Engineer: The target is a histidine kinase/HSP90-like ATPase domain-containing protein from a Bacteroidota bacterium, and the site is a mostly helical surface with adjoining loops.

The target sequence is: MLFFSYFDSLMENREAIIDFEGSISFETMERLLNQLKSAWQFNALRKPVRKRVYGTVVESIDNIFKYATPYKDTNRELQRHPQIQVKEQEGRFIVSAGNLILKDQVDDLKYKLNRINKMDDQALKSLYEEVINREASDEDRGAGLGLITMAMRTDENIRYEFESAGPVHSYFTMHITIKE

The starting 75-residue minibinder is: DDDDDDVDSLEKYLDKNADNIPDDVKEKFKKLYKKYKKERKKVKKSGDPEELEEFKKRMFRELIRIFAEEFYEEY

Analyst: The structures and binding effects are all computed rather than measured, so they may be mistaken. Mutations are always in the binder. Each variant is compared with the template, the best design so far, and its mutations carry forward only if it replaces that template.

Engineer: Take D6→L/L63→F. D6 in helix 1 and L63 in helix 3 both touch target F26, and D6 hydrogen-bonds to its backbone.

Analyst: The variant ranks worse, with no reliable binding position. Leucine's side chain cannot make that hydrogen bond, and phenylalanine may crowd the target ring.

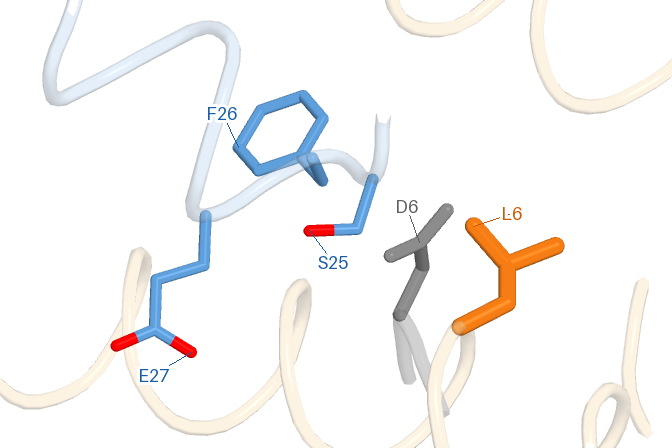
D6→L near target S25, F26 and E27, with the old side chain gray, the new one orange and target residues blue. The close-ups each come from a single predicted structure, whose polar contacts are dashed; the text goes by what most predictions agree on, which may be fewer bonds.

Engineer: What about L10→Y/R61→Q/Y75→D? L10 grazes target F26, R61 forms a salt bridge with target D62 near target K66, and Y75, in a loop, has no lasting contact.

Analyst: It is predicted to destabilize the complex greatly, and its placement is uncertain. Losing the charge pair or adding bulk at position 10 could be responsible.

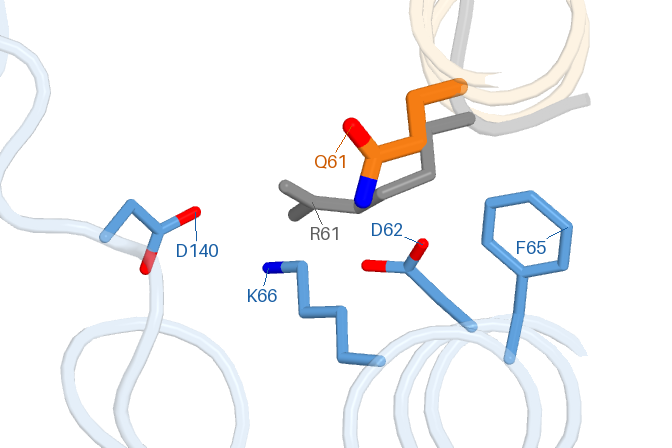
R61→Q with target D62, F65 and K66.

Engineer: And L10→A/A68→E? L10 only brushes target F26, as A68 in helix 3 does target V58.

Analyst: This ranks better and becomes the template. A10 rests against target F26, while E68 forms a salt bridge with target R153 despite the nearby negative charge of target E59. A closer fit, the new charge pair or both may help.

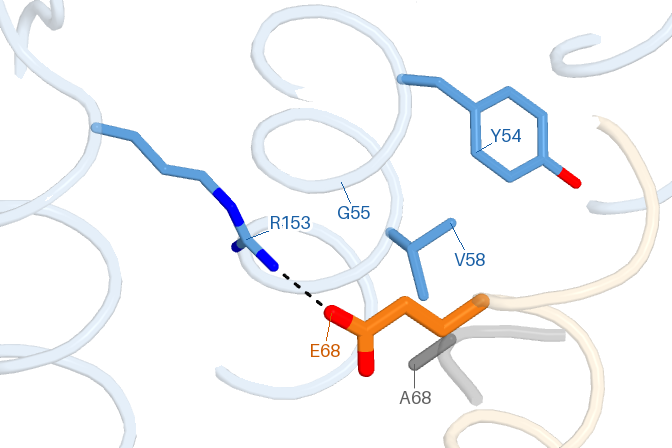
A68→E with target Y54, G55, V58 and R153.

Engineer: Consider R65→H/F67→K/Y75→N. In helix 3, R65 hydrogen-bonds to the backbone of target R141, and F67 touches target F26 and M29, with a backbone hydrogen bond to target Y54. Y75 now grazes target K47.

Analyst: It is superior by the score, so all three carry forward. K67 still touches target F26 and M29 and adds a salt bridge to target E30. H65 meets target D62, and N75 makes a backbone hydrogen bond to target K47. Lysine's hydrocarbon stem and charged tip plausibly suit a greasy patch with an acidic edge, though its effect is not isolated.

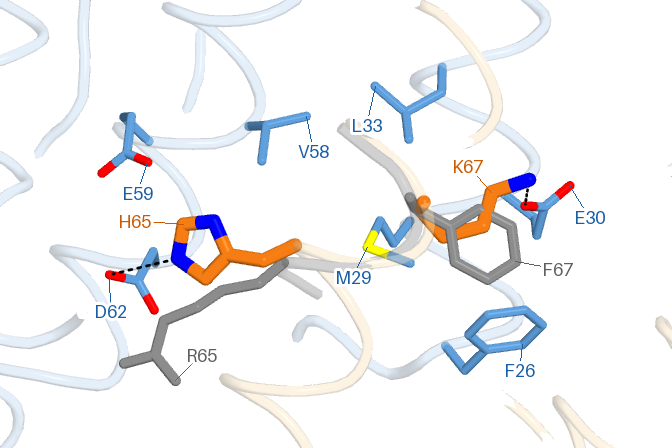
F67→K/R65→H with target F26, M29, E30 and D62.

Engineer: How does L63→A/Y72→F fare? L63 sits on target F26. Y72, in helix 3, lies against target K51 and hydrogen-bonds to its backbone and to target R153.

Analyst: It ranks worse. A63 and F72 still touch target F26 and K51, respectively, but the hydrogen bonds disappear and binder S9 leaves target F26. Thinner packing around that ring may be the cost; the hydroxyl's share is unclear.

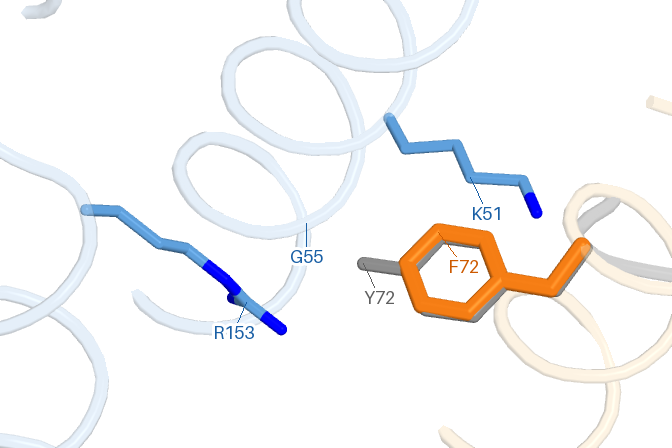
Y72→F with target K51, G55 and R153.

Engineer: What of L63→A/E68→A? L63 contacts target F26, while E68 touches target V58 and pairs with target R153.

Analyst: That is far inferior by the score, and no dependable arrangement emerges. The alanines probably sacrifice both hydrophobic surface and a salt bridge.

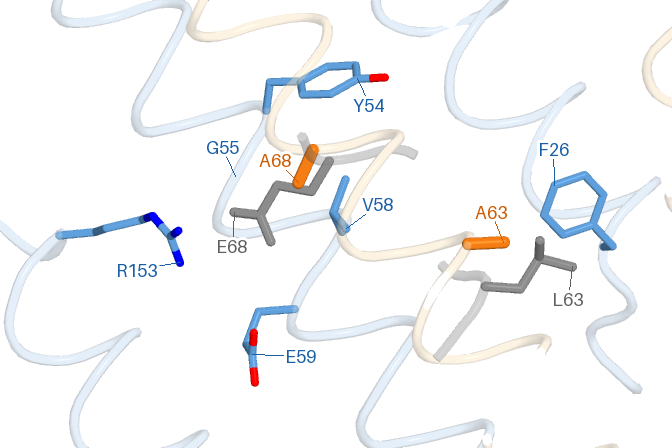
E68→A/L63→A with target F26, V58, E59 and R153.

Engineer: Take A10→E/I64→M. A10 touches target F26, and I64 in helix 3 meets target M29, I61 and D62.

Analyst: The pair is predicted to destabilize the complex severely, leaving its geometry unresolved. A charge beside the aromatic ring may be unfavorable, or methionine may be too long.

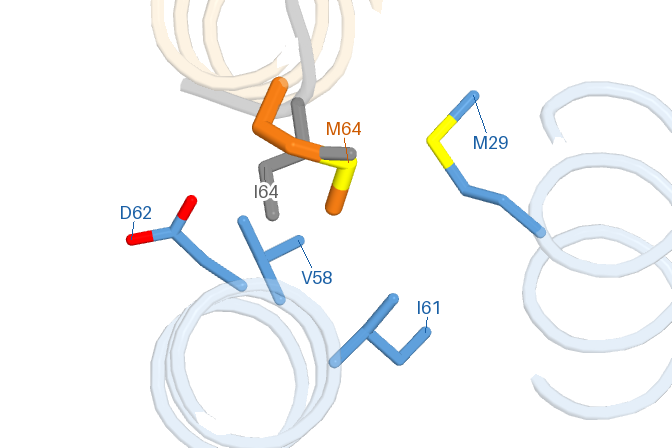
I64→M with target M29, V58, I61 and D62.

Engineer: And F60→L/I64→V? F60, in helix 3, covers target S25, F26 and F65, and I64 still meets target M29, I61 and D62.

Analyst: This ranks far better and is the new template. L60 retains target F26 and F65, while V64 keeps isoleucine's partners and adds target V58 and F65. Binder E50 also gains a salt bridge to target K72. The smaller side chains may together let the helix settle closer.

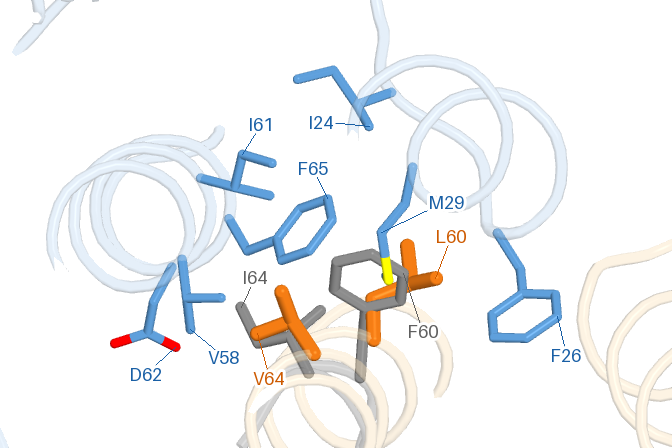
I64→V/F60→L with target F26, M29, V58, I61, D62 and F65.

Engineer: What about L63→M/V64→I/K67→R? L63 touches target F26, V64 occupies that mostly hydrophobic patch, and K67 now lies on target L33 while pairing with target E30.

Analyst: It ranks far worse. M63 keeps its contact, but I64 loses target D62 and F65, and binder D6 releases target S25 and F26. R67 preserves the salt bridge yet approaches positive target K37. Extra bulk and repulsion are both plausible causes.

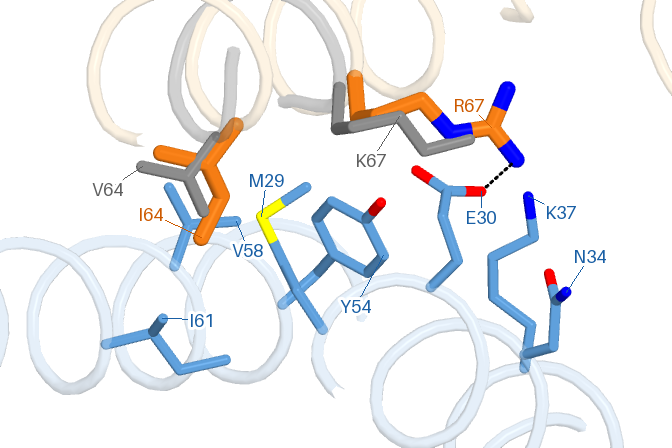
V64→I/K67→R with target M29, E30, K37, V58 and I61.

Engineer: Consider F29→I/L60→P/L63→I. F29 in helix 2 skims target F26, L63 rests on it, and L60 touches target F26 and F65.

Analyst: The variant is greatly inferior by the score and cannot be placed with confidence. Proline lacks the backbone amide hydrogen a helix uses, so it may distort helix 3, though the other mutations could contribute.

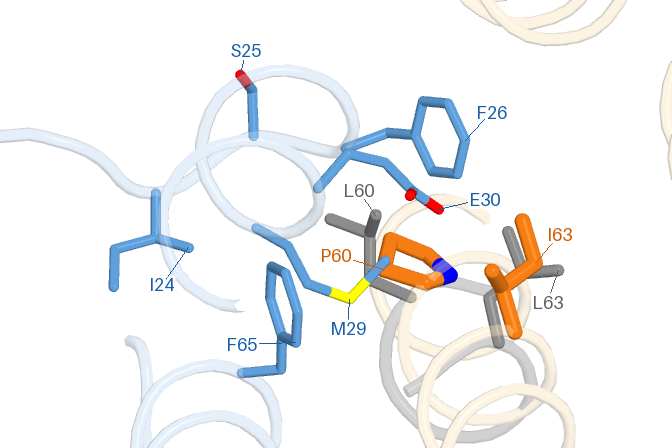
L60→P/L63→I with target F26, M29 and F65.

Engineer: How about L63→M/V64→Y? L63 contacts target F26, and V64 sits among target M29, V58, I61, D62 and F65.

Analyst: It is predicted to destabilize the complex strongly, and its contacts are uncertain. Tyrosine is probably too large for the space valine fills.

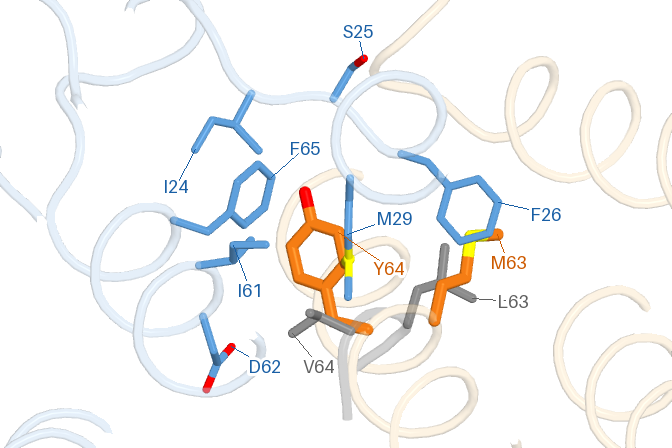
V64→Y/L63→M with target F26, M29, I61, D62 and F65.

Engineer: And R61→E/K67→E? R61 pairs with target D62, and K67 with target E30.

Analyst: This ranks far worse, without a trustworthy bound structure. Both mutations would put acid against acid, likely turning attraction into repulsion.

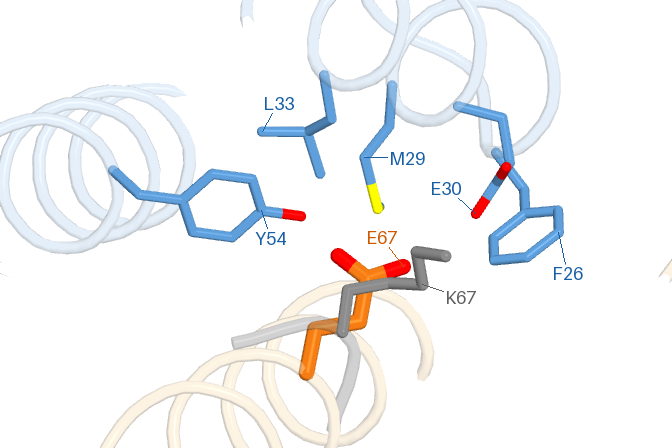
K67→E, overlaid on the template's pose, with target F26, M29, E30 and L33.

Engineer: Take K57→E/R61→K. K57, in helix 3, lightly touches target F65, K66 and A68. R61 lies along target F65 and K66 while pairing with target D62.

Analyst: It is far inferior by the score. E57 makes only glancing contacts and K61 keeps the salt bridge, but binder V64 loses target D62 and F65, and binder E50 loses target K72. A positive charge at 61 apparently does not guarantee the fit.

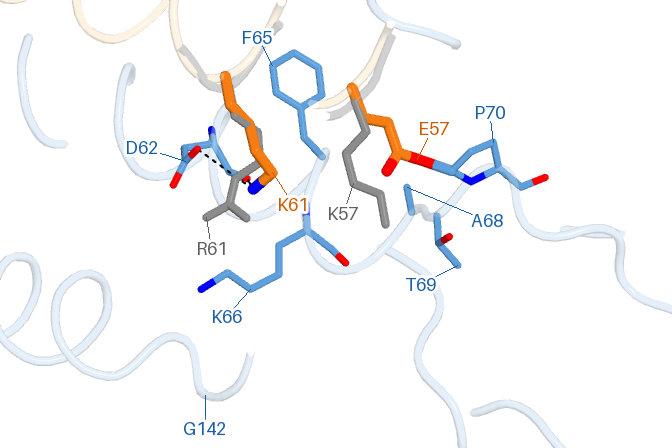
R61→K/K57→E with target D62, F65, K66 and A68.

Engineer: What of E53→T/R61→Q? E53, in helix 3, grazes target Y71, and R61 has those same partners.

Analyst: The variant ranks worse. T53 meets target P70, and Q61 keeps arginine's packing but offers target D62 a hydrogen bond in place of the salt bridge. That trade may be costly, as may the lost pairing of binder E50 with target K72.

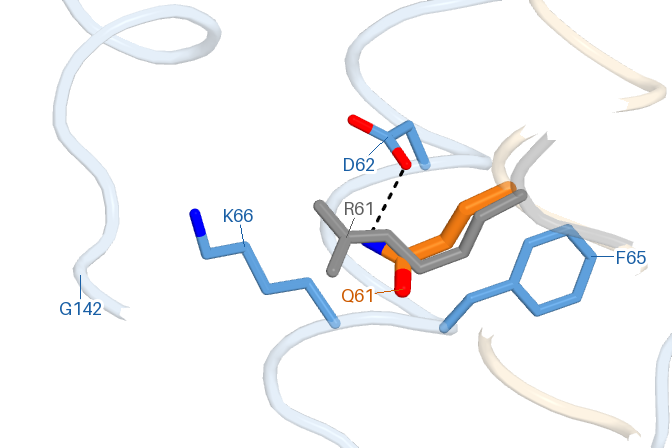
R61→Q with target D62, F65 and K66.

Engineer: Consider Y13→R/E50→R/L60→M. Y13 in helix 1 touches target F26 and E30, E50 in helix 3 pairs with target K72, and L60 contacts target F26 and F65.

Analyst: It is predicted to destabilize the complex. R13 pairs with target E30 and M60 spreads onto target I24, S25 and M29, but R50 loses the salt bridge. Binder positions 9 and 13 leave target F26, and binder V64 leaves target F65. The new contacts apparently do not repay those losses.

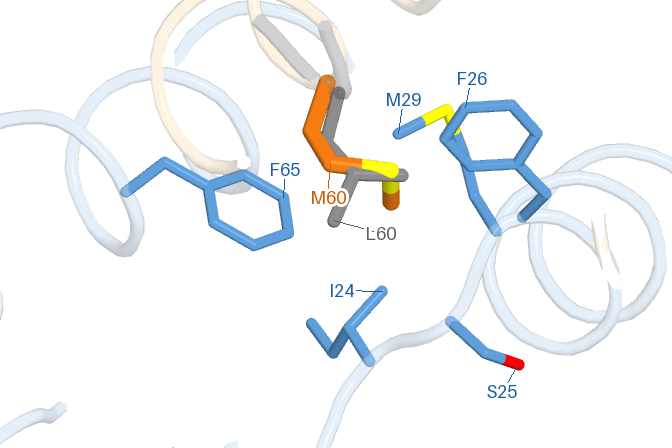
L60→M with target I24, S25, F26, M29 and F65.

Engineer: And A10→Y/R61→W/Y72→V? A10 touches target F26, R61 pairs with target D62, and Y72 hydrogen-bonds to target K51 and R153.

Analyst: That ranks far worse. Y10 still touches target F26, and V72 scarcely reaches target K51. W61 hydrogen-bonds to target D62 but gives up the salt bridge and target F65 and K66. Bulky rings at 10 and 61 may unsettle the fit.

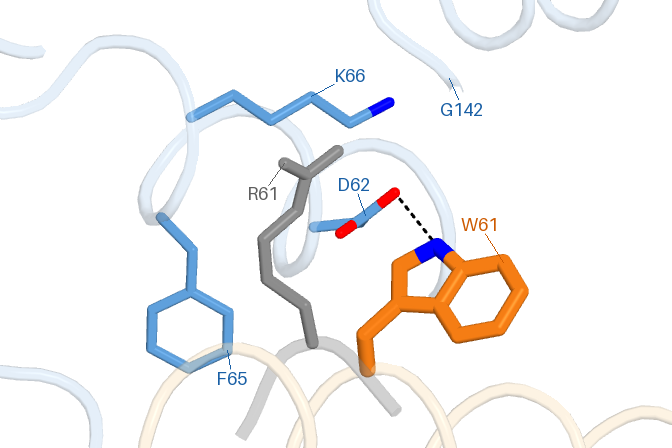
R61→W with target D62, F65 and K66.

Engineer: How does E53→F/I66→L/Y72→I fare? E53 skims target Y71, I66 in helix 3 has no stable target contact, and Y72 has those same hydrogen bonds.

Analyst: It is superior by the score and becomes the template. F53 lies across target loop residues A68, T69 and P70, L66 still lacks a steady partner, and I72 only brushes target K51. Binder L60 gains target M29, and binder E74 pairs with target K37. These gains may outweigh the lost polar contacts at binder positions 50, 72 and 75, though no single mutation can be credited.

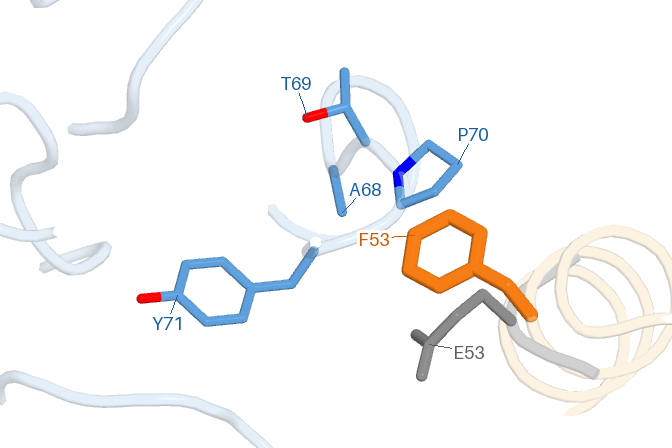
E53→F with target A68, T69, P70 and Y71.

Engineer: What about K56→R/K57→Q? K56, in helix 3, has no consistent contact. K57 now touches target F65 and K66 and hydrogen-bonds to the backbone of target K66 and A68.

Analyst: It ranks about the same, so the template stays. R56 grazes target I24 and S25, and Q57 just reaches target F65 and A68. The contacts do not explain why losing those hydrogen bonds costs so little.

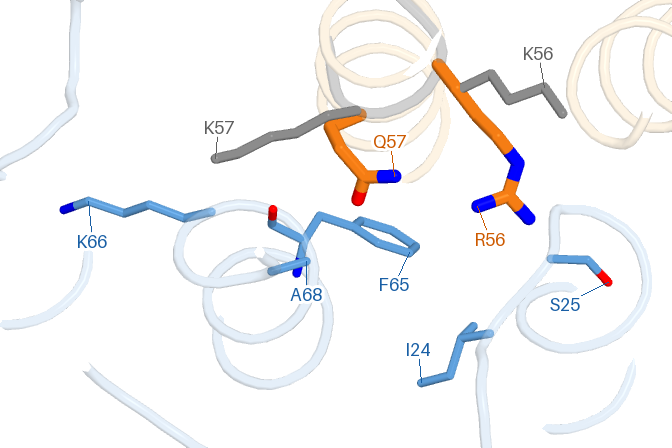
K57→Q/K56→R with target I24, S25, F65, K66 and A68.

Engineer: Which design is best overall?

Analyst: The one carrying L10→A/E53→F/F60→L/I64→V/R65→H/I66→L/F67→K/A68→E/Y72→I/Y75→N. It ranks far better than the start, and its interface is predicted with confidence.

Its sequence is: DDDDDDVDSAEKYLDKNADNIPDDVKEKFKKLYKKYKKERKKVKKSGDPEELFEFKKRMLRELVHLKEEEFIEEN

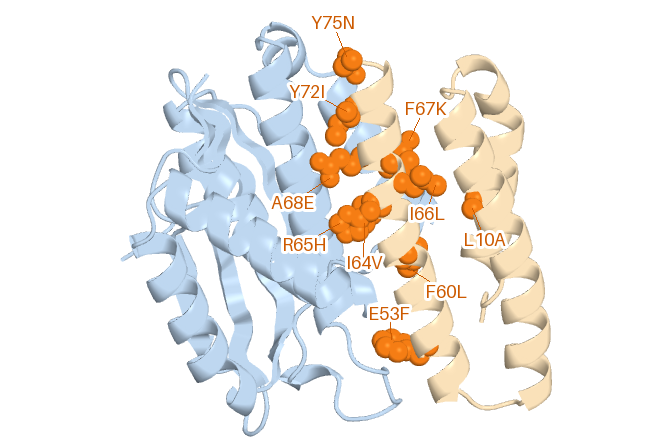
The whole final complex, with the target pale blue, the binder pale orange and side chains that differ from the start as orange spheres.

Engineer: So what does this target want from a binder?

Analyst: The predictions favor compact hydrophobic side chains at the center of helix 3: L60 and L63 against target F26, and V64 among target M29, V58, I61 and F65. Helix 1 surrounds target F26 with binder D6, S9, a small A10 and Y13. Aromatics flank this core, with binder F53 on the loop around target P70 and the unmutated binder F71 by target F42 and Y54.

They also favor complementary charges: binder R61 with target D62, binder K67 with target E30, binder E68 with target R153, and binder E74 with target K37. Binder positions 57 and 72 appear able to give up their hydrogen bonds.

Because the mutations come in groups, each preference is an inference. With that caution, the predictions argue against bulk at binder positions 10 and 64, proline within helix 3, acids facing target D62 and E30, and replacing binder R61 or L63, even with a similar side chain.